Designing a nanobody against the transcriptional activator Btr

The site on Btr, an HTH-type transcriptional activator from Methylobacterium, mixes small patches of leucine, valine and alanine with charged side chains and exposed loop backbone. A binder has to cover the greasy parts without stripping water from polar groups that it cannot pair with something else. All structures and outcomes described here are computed, and none has been measured in the laboratory.

The target sequence, which may be one domain of the protein, is: MLERGGGGGALTSSQRVSVAPAHVRRAEEYIRAHLDSVLSLPHLAEKAGSSMRSLQEGFRQFRDSTISDFILAQRLDRWRALILASDPEAKVGDLALSVGLGHLGRAAAAYRDRFGEAPSQTLRQRRR

The starting nanobody is: EVQLVESGGGLVQAGGSLRLSCVASGIFLNVNFMAWYRQPPGNERDWVATIIKGKPFRADSVKGRFTVSRDNAKNTLYLQMNSLEPEDTATYYCWDVIRLIWGQGTLVTVSS

Co-folded model of the target and the binder:
Amino acid sequence: MLERGGGGGALTSSQRVSVAPAHVRRAEEYIRAHLDSVLSLPHLAEKAGSSMRSLQEGFRQFRDSTISDFILAQRLDRWRALILASDPEAKVGDLALSVGLGHLGRAAAAYRDRFGEAPSQTLRQRRR
Amino acid sequence: EVQLVESGGGLVQAGGSLRLSCVASGIFLNVNFMAWYRQPPGNERDWVATIIKGKPFRADSVKGRFTVSRDNAKNTLYLQMNSLEPEDTATYYCWDVIRLIWGQGTLVTVSS
């Protein structure tokens, strides 16, 4: 499986990840490594070596996103990745919880908005 | 950035065993969401096993023969392969499910 901005929906800005400033990139790496944890802005800024304001502005400028929306997108992408890399009897709700998606109804709606199908449809259609 | 390096592949006779390793390096490391895939010669990459926060999942074709495990202190993922069969011949890839990155692969050849 190859990483692709297409897994992140229809946004064209996915191709700009490599040009972002170091503090934005460091925050992204931290977010990806800790998706199953509570991710607070003060803690993220500390880990990124940046002020909270600078980090927020960096995400808006270089990711066209709030930090919260970025985290949600990362969690949704990983939920899909886990569905595709699991056995057929996996429960999609348990996989969502494992990456920090605790409000399953809202998570499923966001998943559909991002991927055009329900999580259960992804599980049913995954390669056998 | 994070990098994954697999090792432990080689030539083994049917019925034999091998242990593959995948060492993660980089910043903010954890190996809580890791998988093994394999690509047989001339075929597509197939899922083998996944570990999610210590809980393993395995493809039906390898249940009872392969065990996935991890050592968080060493940032290392393992695949213990027992009772190897010629159809297990493939390049084995480590995959970080969270970071969506692949290792370079290690070749396993099982001769009859």
């Amino acid at each position: 499986m190859l990483e692709r901005g297409g897994g992140g929906g229809a946004l064209t800005s996915s191709q700009r990840v490599s040009v972002a400033p170091a503090h934005v990139r460091r925050a992204e790496e931290y977010i990806r490594a800790h998706l199953d944890s509570v991710l607070s802005l003060p803690h993220l800024a500390e880990k990124a070596g940046s002020s909270m304001r600078s980090l927020q502005e960096g995400f808006r400028q270089f990711r066209d996103s709030t930090i919260s929306d970025f985290i949600l997108a990362q969690r949704l992408d990983r939920w899909r990745a886990l569905i595709l890399a699991s056995d057929p009897e996996a429960k999609v709700g348990d996989l969502a919880l494992s990456v920090g998606l605790g409000h399953l109804g809202r998570a499923a709606a966001a998943y559909r908005d991002r991927f055009g199908e329900a999580p259960s449809q992804t599980l049913r259609q995954r390669r056998r | 950035e994070v990098q994954l390096v697999e090792s432990g592949g080689g030539l083994v006779q049917a019925g034999g065993s091998l242990r593959l390793s995948c060492v993660a390096s980089g910043i903010f490391l954890n190996v809580n969401f890791m998988a093994w895939y394999r690509q047989p010669p001339g075929n597509e990459r197939d899922w083998v096993a996944t570990i999610i926060k210590g809980k393993p999942f395995r493809a039906d074709s390898v249940k009872g023969r392969f065990t996935v495990s991890r050592d968080n202190a060493k940032n290392t993922l393992y695949l213990q392969m027992n009772s190897l069969e010629p159809e297990d011949t493939a390049t084995y890839y480590c995959w970080d499910v969270i970071r969506l990155i692949w290792g370079q692969g290690t070749l396993v050849t099982v001769s009859s």

Numbering runs sequentially along each chain and follows no antibody scheme. In the starting model, the nanobody's CDR1 lays F28 against the target's E29 and Y30, and F33 against L82, S98 and V99, while its N30 hydrogen bonds to the backbone of A33. In CDR2, T50 hydrogen bonds to the target backbone at A85, I52 rests on L82, and K53 forms a salt bridge with D36. Framework W47 covers the target's A85 to D87, and CDR3 positions 97 to 100 meet the surface around R78. Each mutant is made from the best design so far, called the parent, and compared with it.

The first mutant combines F to M at position 28 with F to K at position 33, both in CDR1, and is expected to reduce affinity sharply. No reliable bound arrangement emerges. Two rings that lay against the target are gone, and the lysine would bring a charge close to the target's L82 and V99. Burying that charge is a plausible cost, but the two mutations cannot be separated here. The starting design remains the parent.

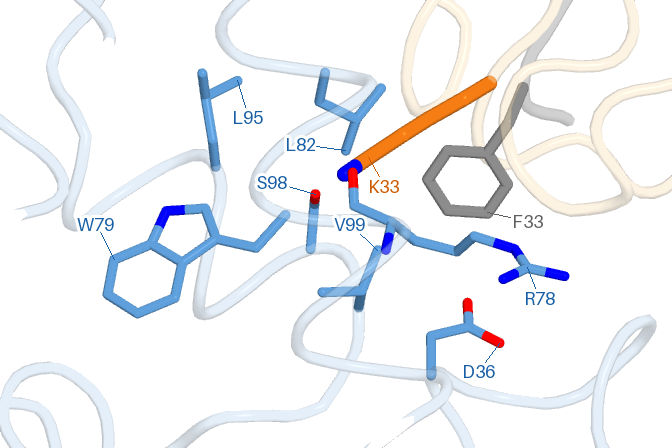
F to K at position 33, overlaid on the parent's pose near the target's L82, S98 and V99, with the old side chain gray, the new one orange and target residues blue. These views use one predicted model apiece and draw its polar contacts as dashes; only those that persist from model to model count as bonds in the text.

Changing I to F at position 27, also in CDR1, is predicted to destabilize the complex severely. The isoleucine has no consistent contact with Btr, yet the mutant cannot be placed with confidence. The contacts do not explain this, though a larger side chain might disturb the shape of the loop. The mutation is dropped.

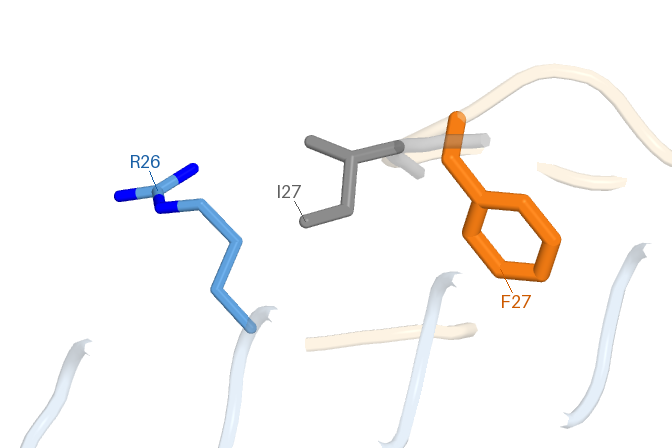
I to F at position 27, overlaid on the parent's pose near the target's R26.

In CDR3, L to F at position 100 is expected to enhance affinity. The leucine touches only the target's R78, whereas the phenylalanine reaches D77, R78 and A81. A flat ring probably covers this helix surface more fully, since it can lie along an arginine side chain and against an alanine methyl group. This mutant becomes the parent.

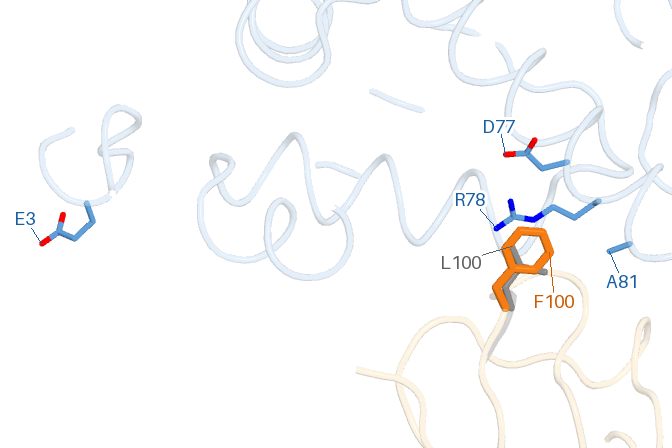
L to F at position 100, with the target's D77, R78 and A81.

F to W at position 57, in CDR2, is predicted to destabilize the complex. The phenylalanine only grazes the target's D87 and A90, and the tryptophan adds an equally faint touch on L95. The extra bulk seems to buy no firm packing, and F57 stays.

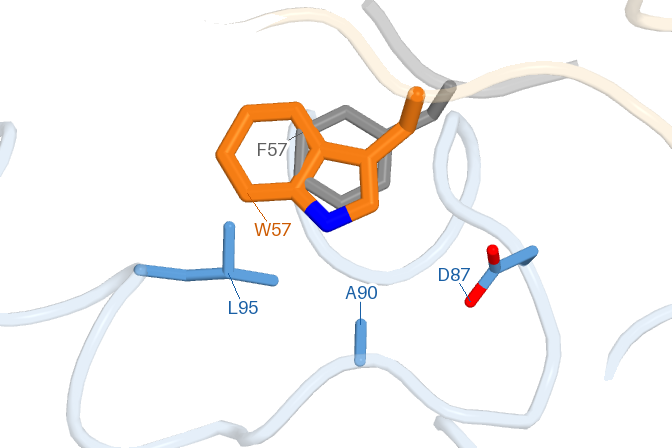
F to W at position 57, with the target's D87, A90 and L95.

The mutant with F to E at position 100 is expected to have reduced affinity. The ring's contacts with the target's D77, R78 and A81 vanish, and the glutamate finds no lasting partner. Although a salt bridge to R78 looks possible on paper, the neighboring D77 may repel an acid, and the nonpolar cover is lost. The parent keeps F100.

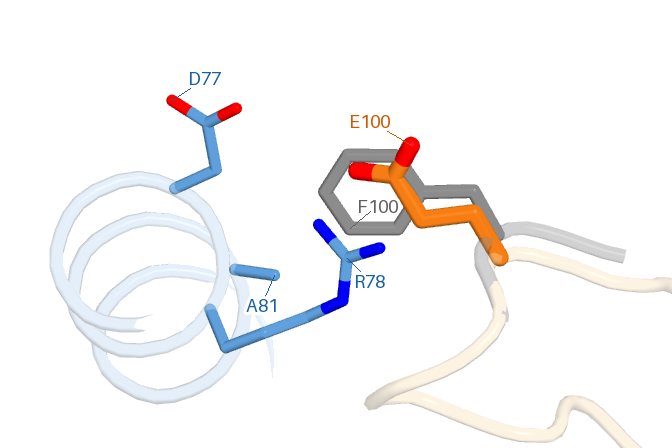
F to E at position 100, with the target's D77, R78 and A81.

With F to V at position 28, predicted affinity is about the same. In the parent, this ring lies against the target's E29, Y30 and H34, while the valine makes no persistent contact. The nanobody also loses the touch of F33 on V99 and the salt bridge from K53 to D36. These contacts apparently contribute little on balance, and with nothing gained the parent stands.

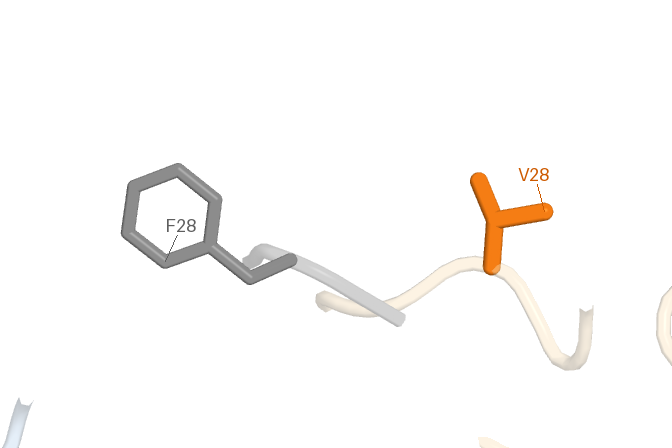
F to V at position 28, with the parent overlaid on the mutant's pose and no target residue near enough to draw.

Two CDR2 mutations together, T to Y at position 50 and F to H at position 57, are predicted to destabilize the complex greatly. The mutant has no dependable pose. Tyrosine replaces the small threonine that hydrogen bonds to the target backbone at A85, and histidine alters a light contact with D87 and A90. Crowding at position 50 is a reasonable suspicion, but the pair does not show which mutation is responsible. Neither is kept.

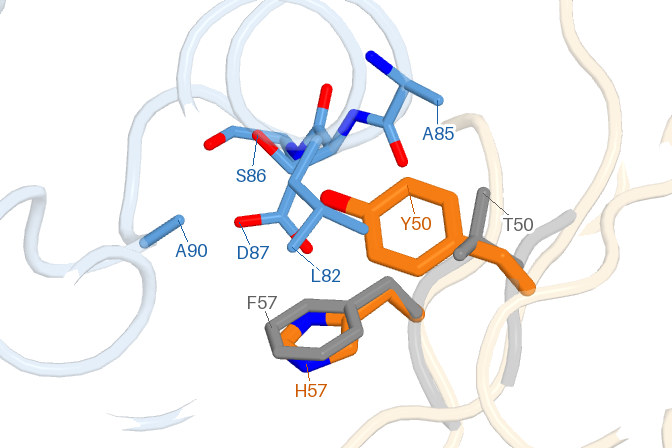
T to Y at position 50 and F to H at position 57, overlaid on the parent's pose near the target's L82, A85, S86 and D87.

F to Y at position 100 is expected to reduce affinity. The tyrosine retains contact with the target's A81 but leaves D77 and R78, and a hydrogen bond from the nanobody's W47 to the backbone of A85 also goes. Accommodating the added hydroxyl may pull the ring out of place. The parent is unchanged.

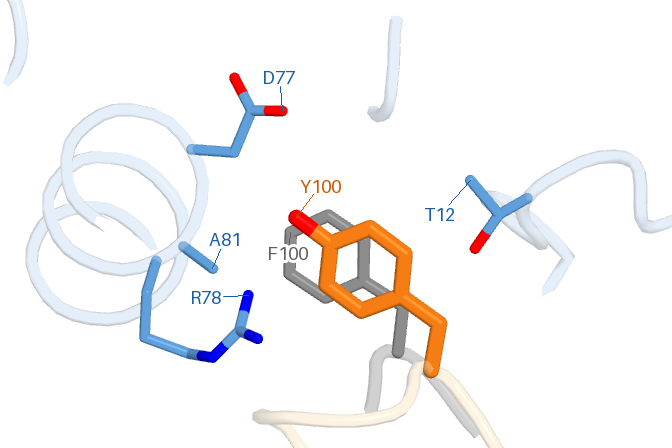
F to Y at position 100, with the target's D77, R78 and A81.

For I to L at position 52, in CDR2, the prediction is a strongly destabilized complex. The isoleucine sits on the target's L82, and its isomer yields no credible pose. Because the two are alike in size and hydrophobicity, the likely difference is shape: isoleucine branches next to the backbone, which may matter for the contact or for the nanobody's own structure. I52 stays.

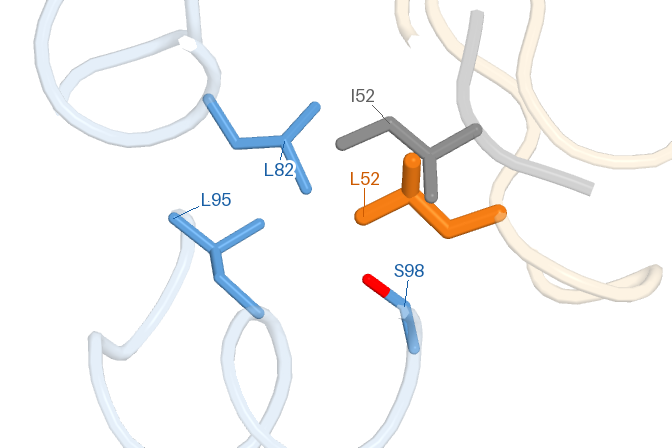
I to L at position 52, with the target's L82, L95 and S98.

Changing F to Y at position 28 leaves the predicted stability of the complex essentially unchanged. Like valine, tyrosine fails to hold the contacts with the target's E29, Y30 and H34, and the nanobody's F33 again slips off V99. Position 28 looks peripheral, and the mutation is not adopted.

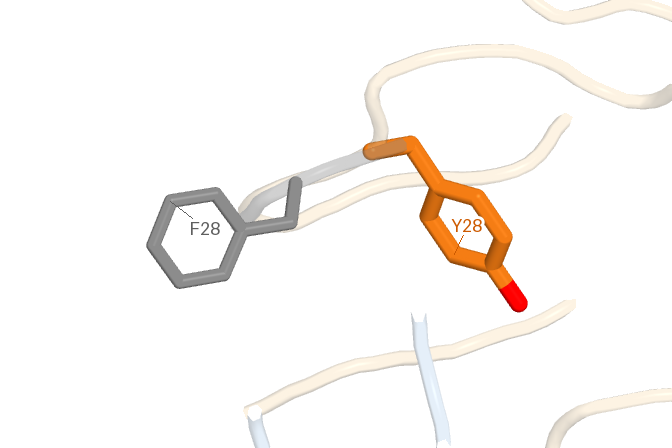
F to Y at position 28, with the parent overlaid on the mutant's pose and no target residue close enough to show.

F to H at position 33 is predicted to stabilize the complex. In the parent, the phenylalanine contacts the target's D36, L82, S98 and V99. Histidine gives up V99 but keeps the others, and it hydrogen bonds to both the side chain and the backbone of S98. Elsewhere, the nanobody's R99 gains a hydrogen bond to the target backbone at A33, while F28 leaves E29 and K53 loses D36. A ring that can both pack and hydrogen bond, without necessarily carrying a charge, appears to suit this partly polar spot. This mutant is the new parent.

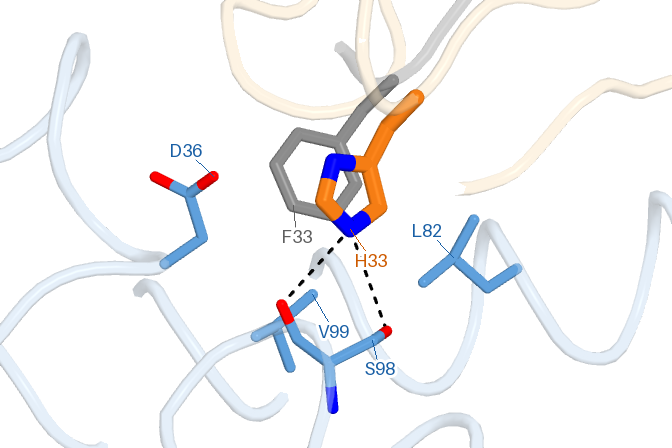
F to H at position 33, with the target's D36, L82, S98 and V99.

The mutant carrying F to I at position 57 is expected to suffer a large reduction in affinity. In the current parent, F57 lies against the target's S86 and A90, and with isoleucine the model finds no convincing placement. Taken with the tryptophan result, this suggests that the size and flat shape of phenylalanine matter more than hydrophobicity alone. The mutation is discarded.

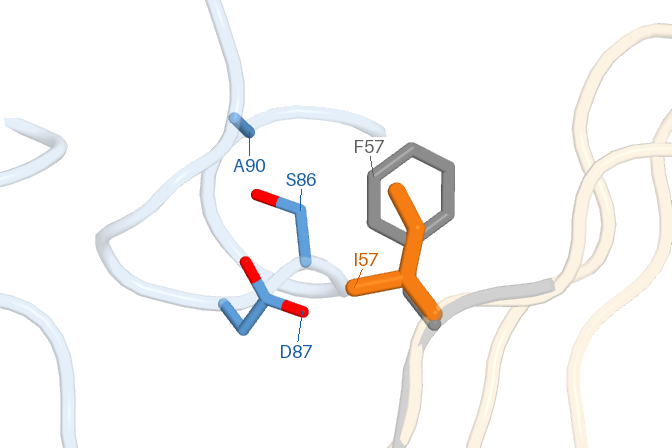
F to I at position 57, overlaid on the parent's pose near the target's S86, D87 and A90.

Next door, R to I at position 58 is predicted to destabilize the complex. Both side chains merely brush the target's D87, and the only contact lost is a distant one, between the nanobody's V97 and the target's A81. The local contacts offer no explanation, although a greasy residue may be unwelcome beside an aspartate. R58 is retained.

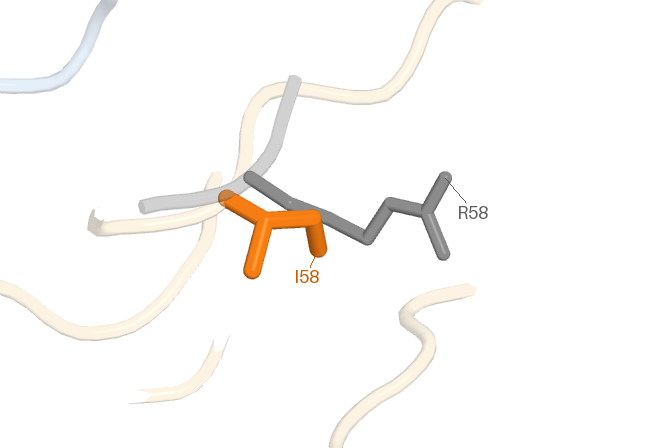
R to I at position 58, with no target residue within drawing range.

In CDR3, I to F at position 98 together with F to W at position 100 is expected to enhance affinity. In the parent, I98 holds the target only through a backbone hydrogen bond to R78. F98 keeps that bond and packs against L35, D36, R78 and V99, while W100 covers D77, R78 and A81 as phenylalanine did. The nanobody's V97 gains packing and a backbone hydrogen bond with R78, and K53 recovers its salt bridge to D36. H33 loses its packing on L82 and S98 and its bond to the S98 side chain, but keeps the backbone bond. Fuller enclosure of R78 may account for the gain, though neither mutation is tested alone. Both pass into the new parent.

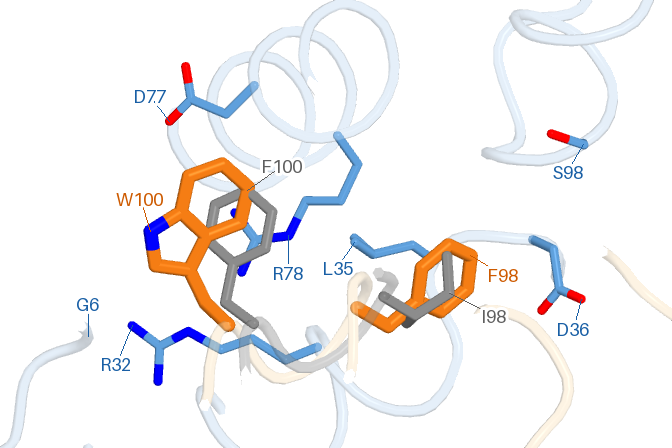
I to F at position 98 and F to W at position 100, with the target's L35, D36, D77 and R78.

I to P at position 52 is expected to reduce affinity drastically. No trustworthy pose remains. Proline removes the side chain that rests on the target's L82, and it also restricts the backbone and lacks an amide hydrogen, so it could distort CDR2. The parent keeps isoleucine.

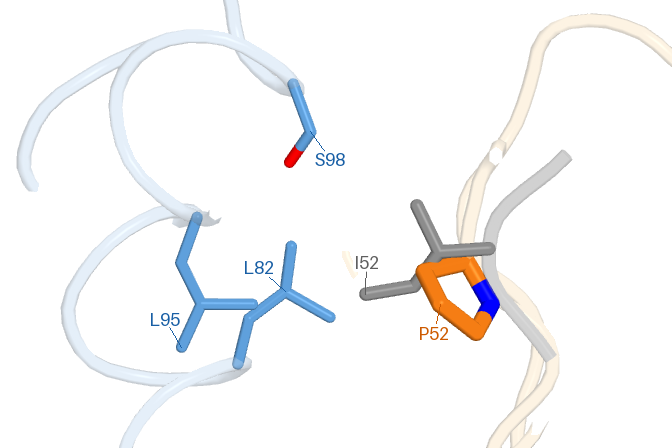
I to P at position 52, overlaid on the parent's pose near the target's L82, L95 and S98.

With T to F at position 50, the complex is predicted to be greatly destabilized. The phenylalanine does pack against the target's L82 and A85, but the hydrogen bond to the A85 backbone is gone. The nanobody's F28 also loses H34, W47 loses S86, and K53 loses its salt bridge to D36. A ring here probably wedges the surfaces apart, which would also fit the earlier tyrosine double mutant. T50 stays.

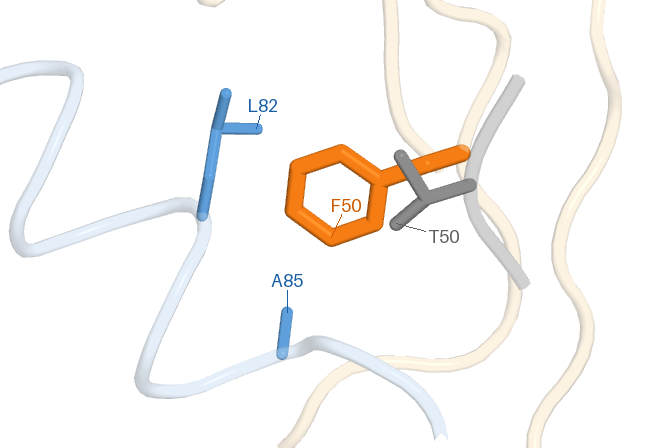
T to F at position 50, with the target's L82 and A85.

F to S at position 28 is expected to make little difference to affinity. The parent's ring touches the target's E29, Y30, A33 and H34, and the serine holds none of them. Three quite different replacements now agree that this packing, extensive as it looks, seems dispensable. The parent is retained.

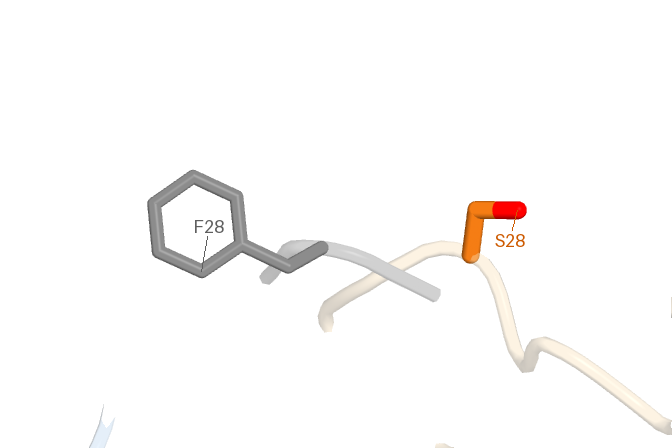
F to S at position 28, with the parent overlaid on the mutant's pose and no target residue near enough to appear.

In CDR1, N to D at position 30 is predicted to destabilize the complex severely. The asparagine hydrogen bonds to the target backbone at A33, and the aspartate mutant has no well-defined pose. If the amide donates to a backbone carbonyl, aspartate cannot replace it and would instead face that oxygen with a negative charge. N30 is kept.

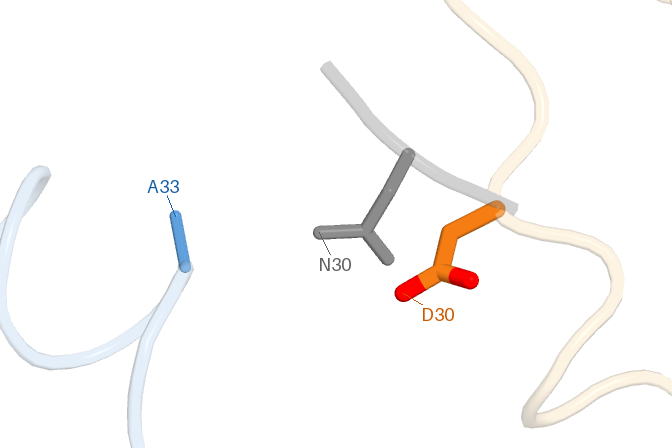
N to D at position 30, overlaid on the parent's pose near the target's A33.

Changing R to N at position 58 has no appreciable effect on predicted affinity. Asparagine skims the target's D87 just as arginine does. The positive charge therefore seems unnecessary, and the contrast with isoleucine hints that a polar side chain is enough. The parent stands.

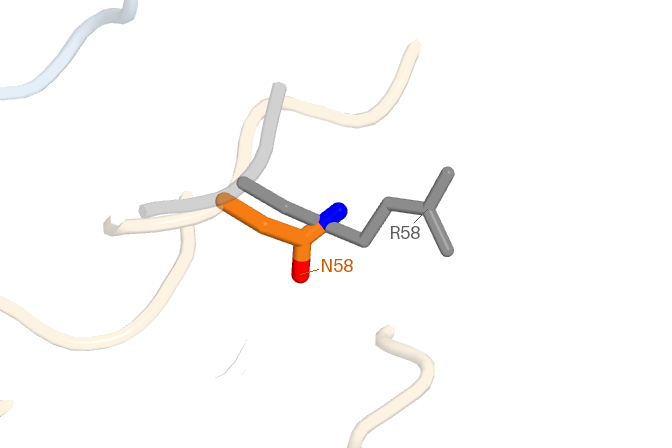
R to N at position 58, with no target residue close enough to draw.

The best design overall carries F to H at position 33, I to F at position 98 and, by way of phenylalanine, L to W at position 100. Its modelled interface is confident, and it is expected to have much higher affinity than the starting nanobody.

Its sequence is: EVQLVESGGGLVQAGGSLRLSCVASGIFLNVNHMAWYRQPPGNERDWVATIIKGKPFRADSVKGRFTVSRDNAKNTLYLQMNSLEPEDTATYYCWDVFRWIWGQGTLVTVSS

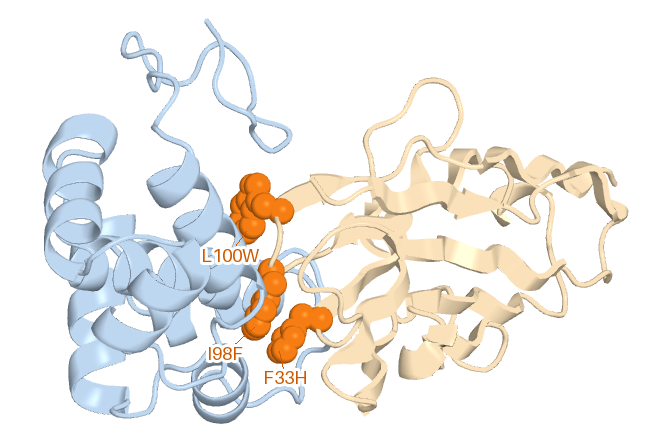
The whole final complex, with the target pale blue, the nanobody pale orange and the side chains that differ from the start as orange spheres.

For this site on Btr, the predictions favor a CDR3 that wraps the target's R78, with backbone hydrogen bonds from nanobody positions 97 and 98 and aromatic side chains at 98 and 100. The best combination is F98 with W100, while glutamate and tyrosine at 100 are disfavored. At position 33 they favor histidine, which can hydrogen bond to the target's S98. They also favor keeping the nanobody's N30 and T50 for their bonds to the target backbone at A33 and A85, I52 for its fit on L82, and F57 beside S86.

Position 28 tolerates varied side chains, and position 58 appears to prefer a polar one. The main changes to avoid are a ring at 27 or 50, an acid at 30, leucine or proline at 52, and isoleucine or tryptophan at 57. Lysine at 33 is suspect too, though it is only tested as part of a pair.